Mutating a minibinder against a Bacteroidota peptidase A2 domain-containing protein

Target sequence: MTSLKLIQLNFSTGGYNLLARVIINGKPALFLVDTGSAQTVLDTDHMQKFVSQTELKRNARKNLAPGSTSVYSYIANIETLEIGSIVIKDYKATAVDLSHINRAFRGMGNPQVDGLLGCDLLRHCKATLKFEERVLELGALVEPTEAAQNAIIE

Starting binder sequence: SELEKEYKRAMEEELRDYRDHVEEIVRRYRESGDDSEEGKKKFKEQLAEALFDVSRQLIIIEINYLFAVAQNN

Computed backbone of the complex, before any changes:
């Protein structure tokens, strides 16, 4: 079991949005905790901080951007993802453009985020979000990263 | 595809809701007549929060669509 202290964002309407400090390939990253997101994702522009070379493949499926929305899908292999004391190895992260979130955060005086921490990892880590304490409590039960990704993707 | 149609419909609905929300924020600011620096700052913060709300929803819709497409491969 491990606890991770969270950072509360500035919101004038009283919204509760929390950031988690994680470590990606040995480098610190800031993730928005988002129970509404099915997957954990990295920001397209920020991911080069964590993946040392252009091993990324742009998804060639133009059909992934229907209508007026441009959706680019990159896959990055994250060798080591640390969330508190939990270490996830060989996590395959989808990259999504978070520039508009970060633009809004600048307008509110909030820090920039590198990604969203989604349900796939929150459920795998058996996370409990404690709002009053601003803590993400994690069950450090299972070690294998491949099992975690397979179970979440299924 | 049916997944793609649902995705487009959800995106359009969120963008429409965003436009309506922004129009309401602008309308209230105009009607307030508050030209103070505090009033301008509050107005800008409300617009930034509206942008965050829609941006987060659009990203969630996109992520869930990509996940659903991967499940159907």
């Amino acid at each position: 079991m491990t606890s991770l202290k969270l950072i509360q964002l500035n919101f004038s309407t009283g919204g509760y949005n929390l950031l988690a400090r994680v470590i990606i390939n040995g480098k610190p990253a800031l993730f928005l905790v988002d129970t509404g997101s099915a997957q954990t994702v990295l920001d397209t522009d920020h991911m080069q901080k964590f993946v040392s070379q252009t091993e990324l493949k742009r998804n060639a499926r133009k059909n992934l951007a229907p209508g007026s929305t441009s959706v680019y899908s990159y896959i990055a292999n994250i060798e080591t993802l640390e969330i508190g004391s939990i270490v996830i190895k060989d996590y395959k992260a989808t990259a999504v453009d978070l520039s508009h979130i970060n633009r809004a955060f600048r307008g509110m005086g909030n820090p920039q985020v590198d990604g969203l921490l989604g349900c796939d990892l929150l459920r795998h880590c058996k996370a409990t979000l404690k709002f009053e304490e601003r803590v993400l409590e994690l069950g450090a039960l299972v070690e294998p990263t491949e099992a975690a990704q397979n179970a979440i993707i299924e | 595809s049916e997944l793609e149609k649902e995705y487009k419909r959800a995106m359009e609905e969120e963008l429409r809701d965003y436009r309506d929300h922004v129009e309401e924020i602008v309308r209230r600011y105009r009607e307030s007549g508050d030209d103070s620096e505090e009033g301008k700052k509050k107005f800008k913060e409300q617009l930034a929060e509206a942008l965050f709300d829609v941006s987060r929803q659009l990203i969630i819709i996109e992520i869930n669509y990509l996940f659903a497409v991967a499940q159907n491969n």

Every structure and outcome here comes from a model's prediction, not from an experiment.

1. True or false: with F52->M and E62->Y, the binder is predicted to hold the target less tightly than the starting design does. True, far less tightly. Originally, binder F52 sits among target F11, N17, L32, I101, F105 and M108, while binder E62 only grazes target V71, Y72 and V96. The variant cannot be placed reliably on the target. Removing an aromatic ring from a mostly hydrophobic pocket is a plausible cause, but the two mutations cannot be separated. The starting design remains the current lead.

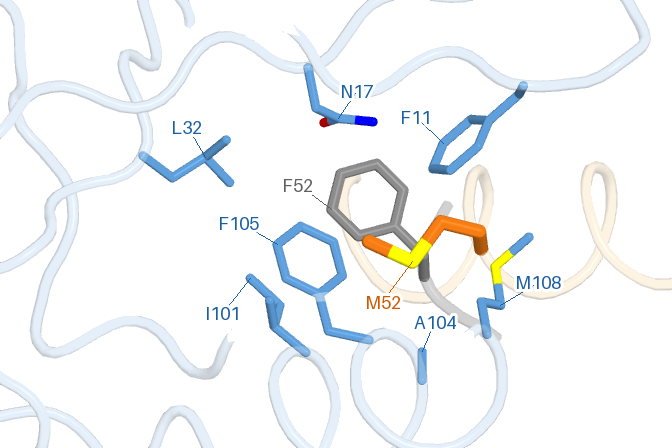
F52->M near target F11, L32, I101 and F105, with the old side chain gray, the new one orange and target residues blue. Dashes in these pictures mark polar contacts in a single prediction; the description keeps to bonds found in a majority of the models.

2. Could you check whether A48->Y gives the target a stronger predicted partner than the current lead? Yes, a stronger one. In the binder's second helix, A48 reaches only target G107, whereas tyrosine also lies against A104 and M108. Glycine has no side chain, so this target helix probably offers room for a broad ring to cover. Although binder F52 loses target M108 and binder I59 loses target V96, this variant becomes the current lead.

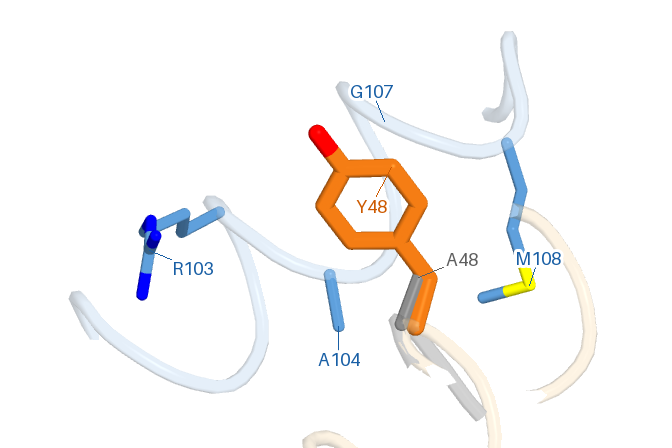
A48->Y beside target A104, G107 and M108.

3. Weaker or stronger in the model: the binder with R56->N? Neither. Binder R56 forms a salt bridge with target D34, while the shorter, neutral asparagine only brushes D34 and I101. Binder I59 regains target V96. The salt bridge may add little overall, perhaps because charged groups must give up water to pair. The current lead keeps R56.

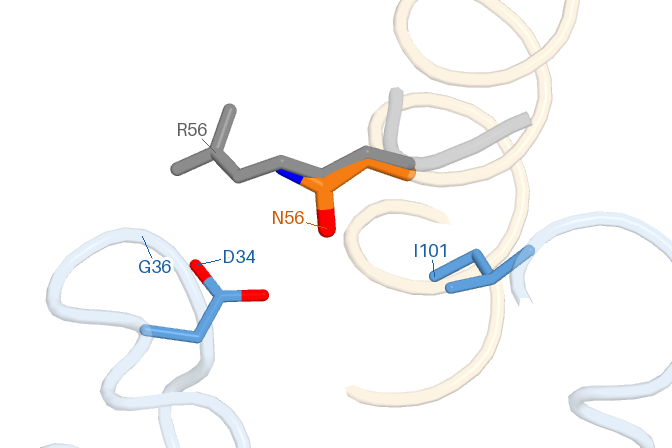
R56->N near target D34, G36 and I101.

4. How do F52->L and N64->A together change predicted binding? They erode it. Leucine at binder position 52 keeps target F11, I101 and F105 but loses N17 and L32, and alanine gives up binder N64's faint contact with target A38. The binder shifts: its K8 and M11 meet target L64, its L15 meets target P66, and its E49 loses its hydrogen bonds to target S12. Leucine may underfill the pocket, though neither mutation is tested alone. Both are dropped.

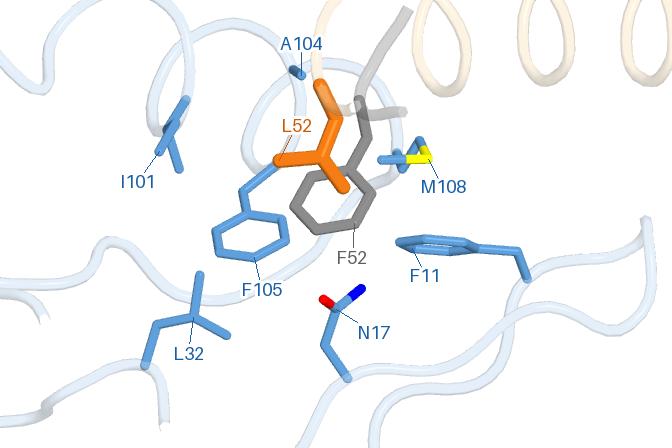
F52->L among target F11, N17, L32, I101 and F105.

5. Up, down or flat: predicted binding after L51->E and S55->A? Flat. Binder L51 rests against target R103 and A104; glutamate keeps the A104 contact and forms a salt bridge with R103. At binder position 55, alanine touches target H100 just as serine does. The charge pair may simply stand in for the lost hydrophobic contact, or the two mutations may offset each other. The current lead is unchanged.

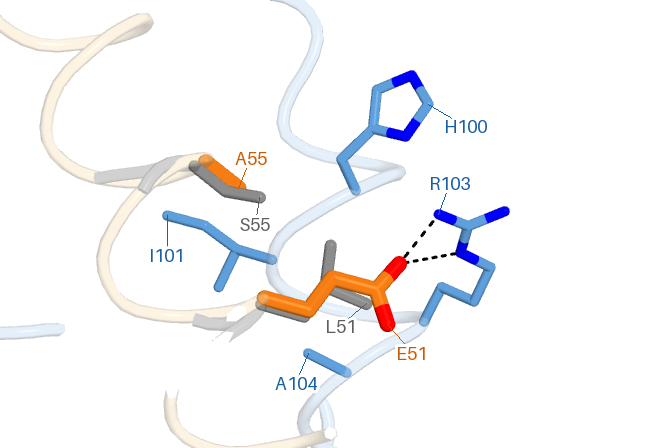
L51->E and S55->A beside target H100, R103 and A104.

6. True or false: the L66->I variant is expected to bind less tightly than the current lead. False; binding is roughly equal. In the current lead, binder L66 has no lasting contact with the target, and isoleucine merely skims target S73. Exchanging similar hydrophobic side chains at the edge of the interface apparently matters little, so L66 stays.

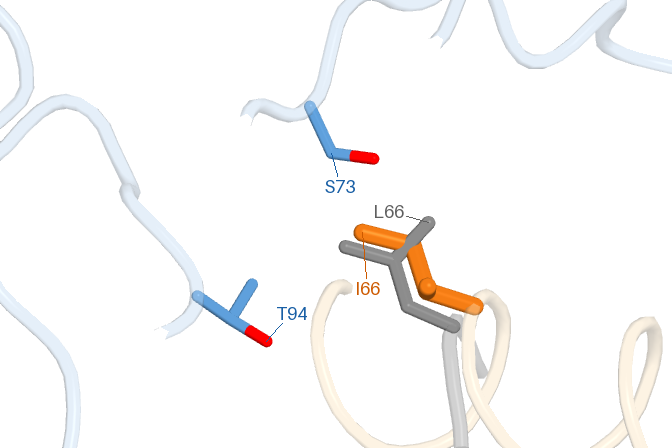
L66->I near target S73 and T94.

7. Does Y48->R give the target a stronger predicted partner than the current lead? No, a weaker one. Binder Y48 covers target A104, G107 and M108. Arginine keeps the last two and hydrogen-bonds to the G107 backbone, but loses A104. Binder L51 also loses A104, and binder F52 loses target L32. Even with a new hydrogen bond from binder R56 to target N17, a flexible, charged chain seems a poor substitute for the ring on this largely nonpolar patch. Y48 is retained.

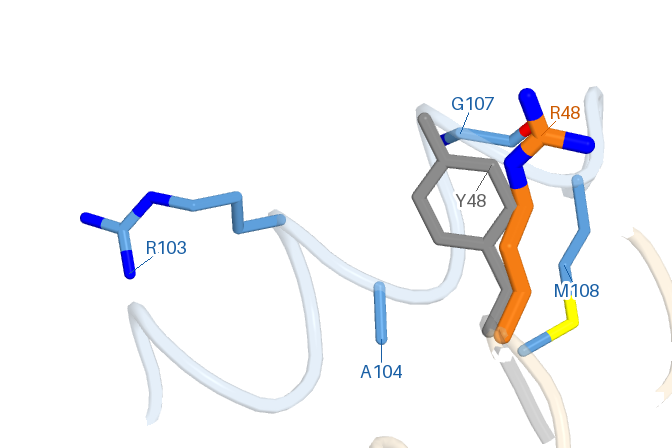
Y48->R beside target A104, G107 and M108.

8. Weaker or stronger, by prediction: the binder with I59->V and E62->L? Stronger. Binder I59 touches target L98 and I101, and the smaller valine keeps only L98. Binder E62 hardly reaches target V96, but leucine settles against it. Binder S55, I60 and Y65 gain target I101, D34 and L64, respectively. Replacing a charge beside a hydrophobic surface could help, as could a closer fit around valine, so the credit belongs to the pair. Both enter the current lead.

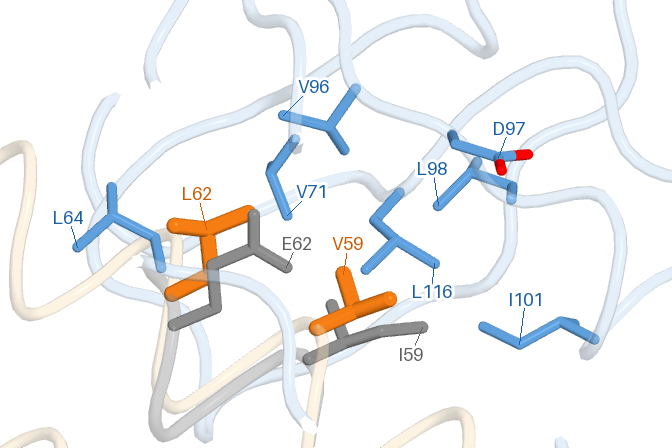
I59->V and E62->L near target V71, V96, L98 and I101.

9. Explain briefly how Y48->H changes modelled binding. It weakens it. In the current lead, binder Y48 contacts target G107 and M108, and so does histidine. Farther away, binder Y65 moves from target L64 to P66, which binder E4 and Y7 also reach. These contacts do not explain the decline, though the smaller, more polar ring may cover the target helix less well. Tyrosine stays.

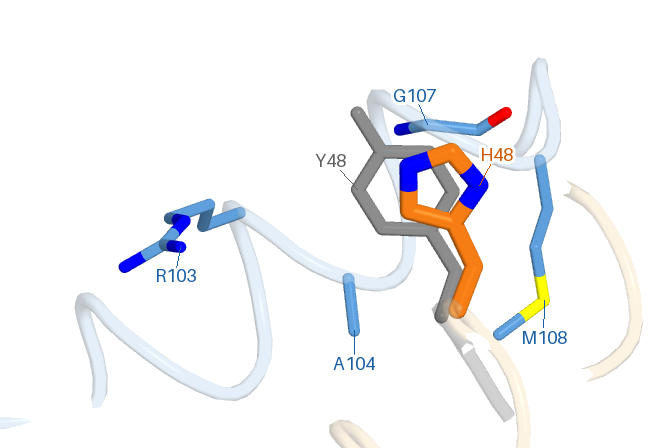
Y48->H beside target G107 and M108.

10. Up, down or flat: expected binding after Y48->A and V59->T? Down, by a large margin. Alanine at binder position 48 keeps target M108 but loses G107, while threonine at 59 trades target L98 for I101. Binder L51 also loses target R103. The first mutation undoes the favorable change of trial 2, and the second brings a hydroxyl into hydrophobic surroundings. Both could hurt, in unknown shares, and neither is kept.

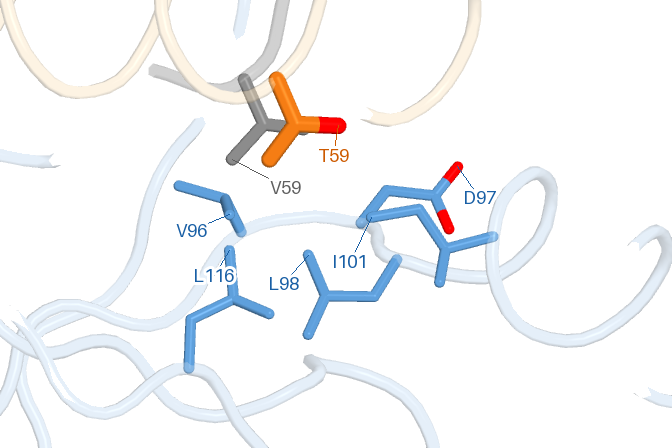
V59->T near target V96, L98 and I101.

11. True or false: the N64->Q variant is predicted to bind less tightly than the current lead. False; the two are about level. Binder N64 hydrogen-bonds to the backbone of target G36 and A38, whereas the longer glutamine finds no stable contact. Binder F67 also loses A38, while binder E4 gains target P66. Those hydrogen bonds appear dispensable, perhaps because water can satisfy the loop instead. N64 remains in the current lead.

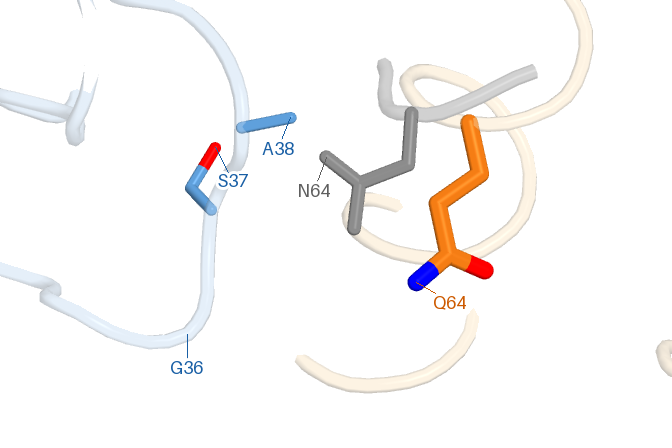
N64->Q beside target G36, S37 and A38.

12. Could you check whether V59->H with L62->W gives the target a stronger modelled partner? No, a much weaker one. Binder V59 touches target L98; histidine adds I101 and a hydrogen bond to the D97 backbone. Binder L62 touches target V96, and tryptophan adds V71. Elsewhere, binder L51 loses target R103 and binder Y65 loses target L64. Despite their extra contacts, the bulky rings may crowd the interface, though neither can be blamed individually. The current lead keeps V59 and L62.

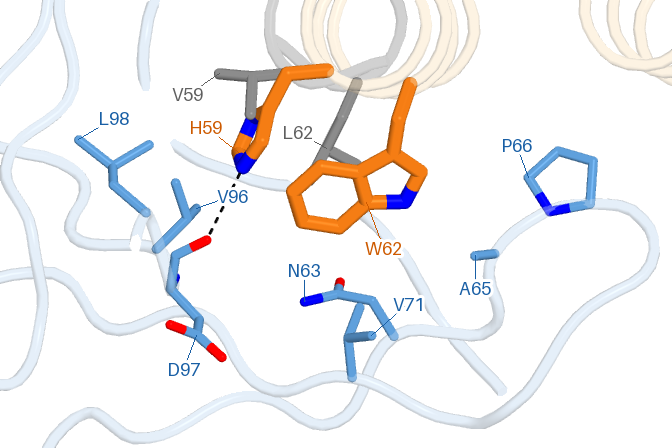
V59->H and L62->W near target V71, V96, D97 and L98.

13. Weaker or stronger in the prediction: the binder with L66->N? Stronger. Binder L66 only grazes target S73 and T94, while asparagine lies against target L64 and hydrogen-bonds to its backbone. Binder Y65 loses that leucine, but binder E4 and Y7, in the first helix, gain target P66, and binder V59 gains target V96. The amide may steady this target loop with a bond that neither leucine nor isoleucine side chains can make. This variant becomes the current lead.

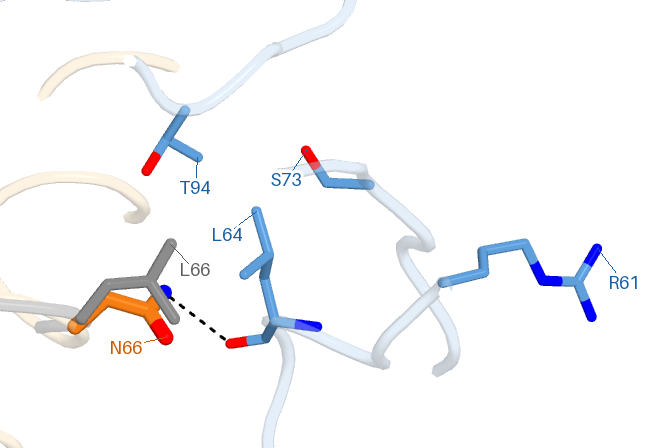
L66->N near target L64, S73 and T94.

14. How does S55->R change predicted binding? It erodes it severely. Binder S55 fits against target H100 and I101, whereas arginine touches only H100. Binder L51 loses target R103 and binder I60 loses target G36, although binder R56 gains target N17 and L32. Since alanine is tolerated here alongside L51->E, the site probably suits small side chains and lacks room for a long, charged one. S55 stays.

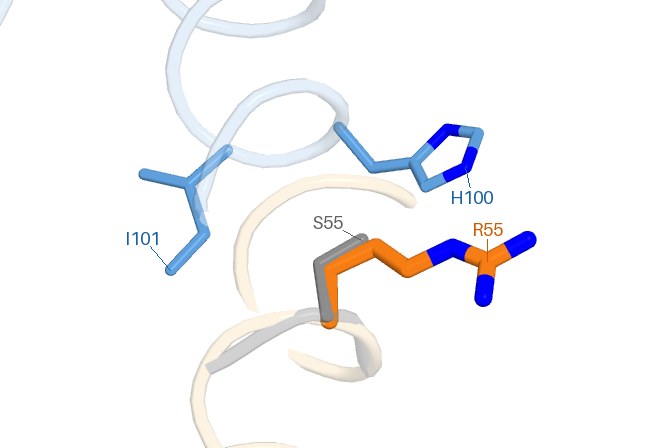
S55->R beside target H100 and I101.

15. Up, down or flat: computed binding after R56->K? Flat. Lysine keeps the positive charge but gives up binder R56's salt bridge with target D34, leaning on target L32 instead. Binder I63 gains target S37. As with asparagine, losing the salt bridge has no clear cost, which suggests a permissive position. The current lead is unchanged.

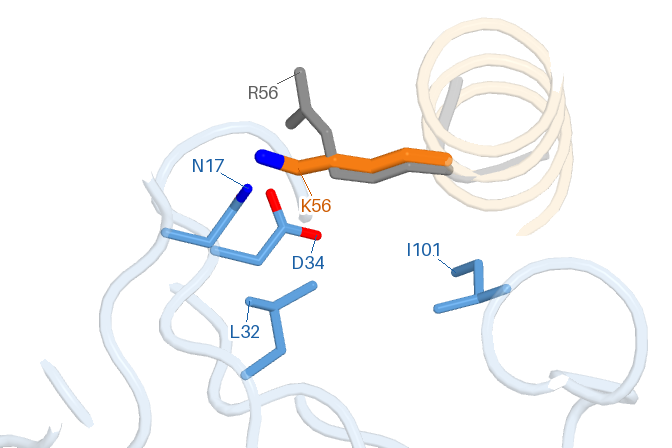
R56->K near target N17, L32 and D34.

16. True or false: the F67->V variant is expected to bind less tightly than the current lead. False; there is little difference. Late in the binder's second helix, both phenylalanine and valine touch target A38 and Q39. Binder L62 loses target A65, while binder R56 gains closer contact with target D34. A small hydrophobic side chain seems sufficient at this rim, and the mutation is not carried forward.

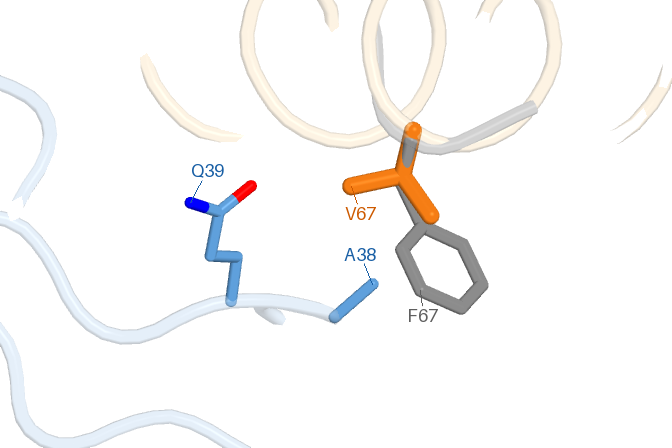
F67->V beside target A38 and Q39.

The best design overall comes from trial 13. It carries A48->Y, I59->V, E62->L and L66->N, and is predicted to bind far better than the starting design.

Final binder sequence: SELEKEYKRAMEEELRDYRDHVEEIVRRYRESGDDSEEGKKKFKEQLYEALFDVSRQLVIILINYNFAVAQNN

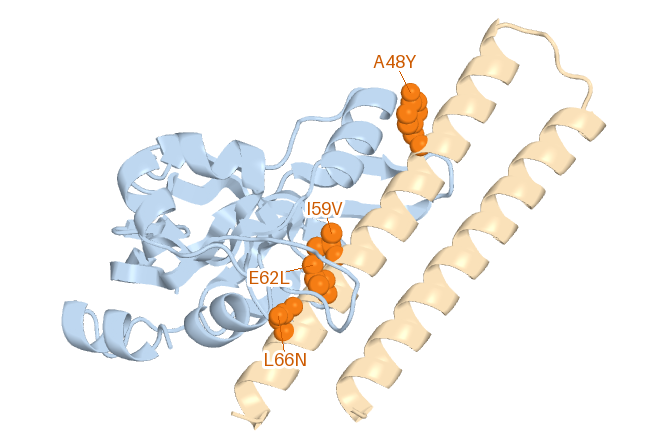
The final complex, with the target pale blue, the binder pale orange and side chains that differ from the start as orange spheres.

The predictions favor a binder whose second helix carries most of the interface. At position 48, tyrosine over target G107 and M108 does better than alanine, arginine or histidine. Binder F52 fills the pocket around target F11, L32, I101 and F105, and both variants replacing it fare worse, though each has a second mutation. Position 55 appears to need a small side chain against target H100 and I101. The modestly sized hydrophobic pair V59 and L62 suits the surface around target V71, V96 and L98, and position 66 favors an amide that can bond to the backbone of target L64.

Binder E49 hydrogen-bonds to target S12 and T13, and binder I60 and I63 lie against target G36 and V41, respectively, but their importance is untested. Positions 51, 56, 64 and 67 tolerate the replacements in the evenly matched trials. The predictions argue against arginine at 55, paired bulky rings at 59 and 62, and giving up Y48 or, less certainly, F52. They also show that an added hydrogen bond or salt bridge does not by itself ensure tighter predicted binding.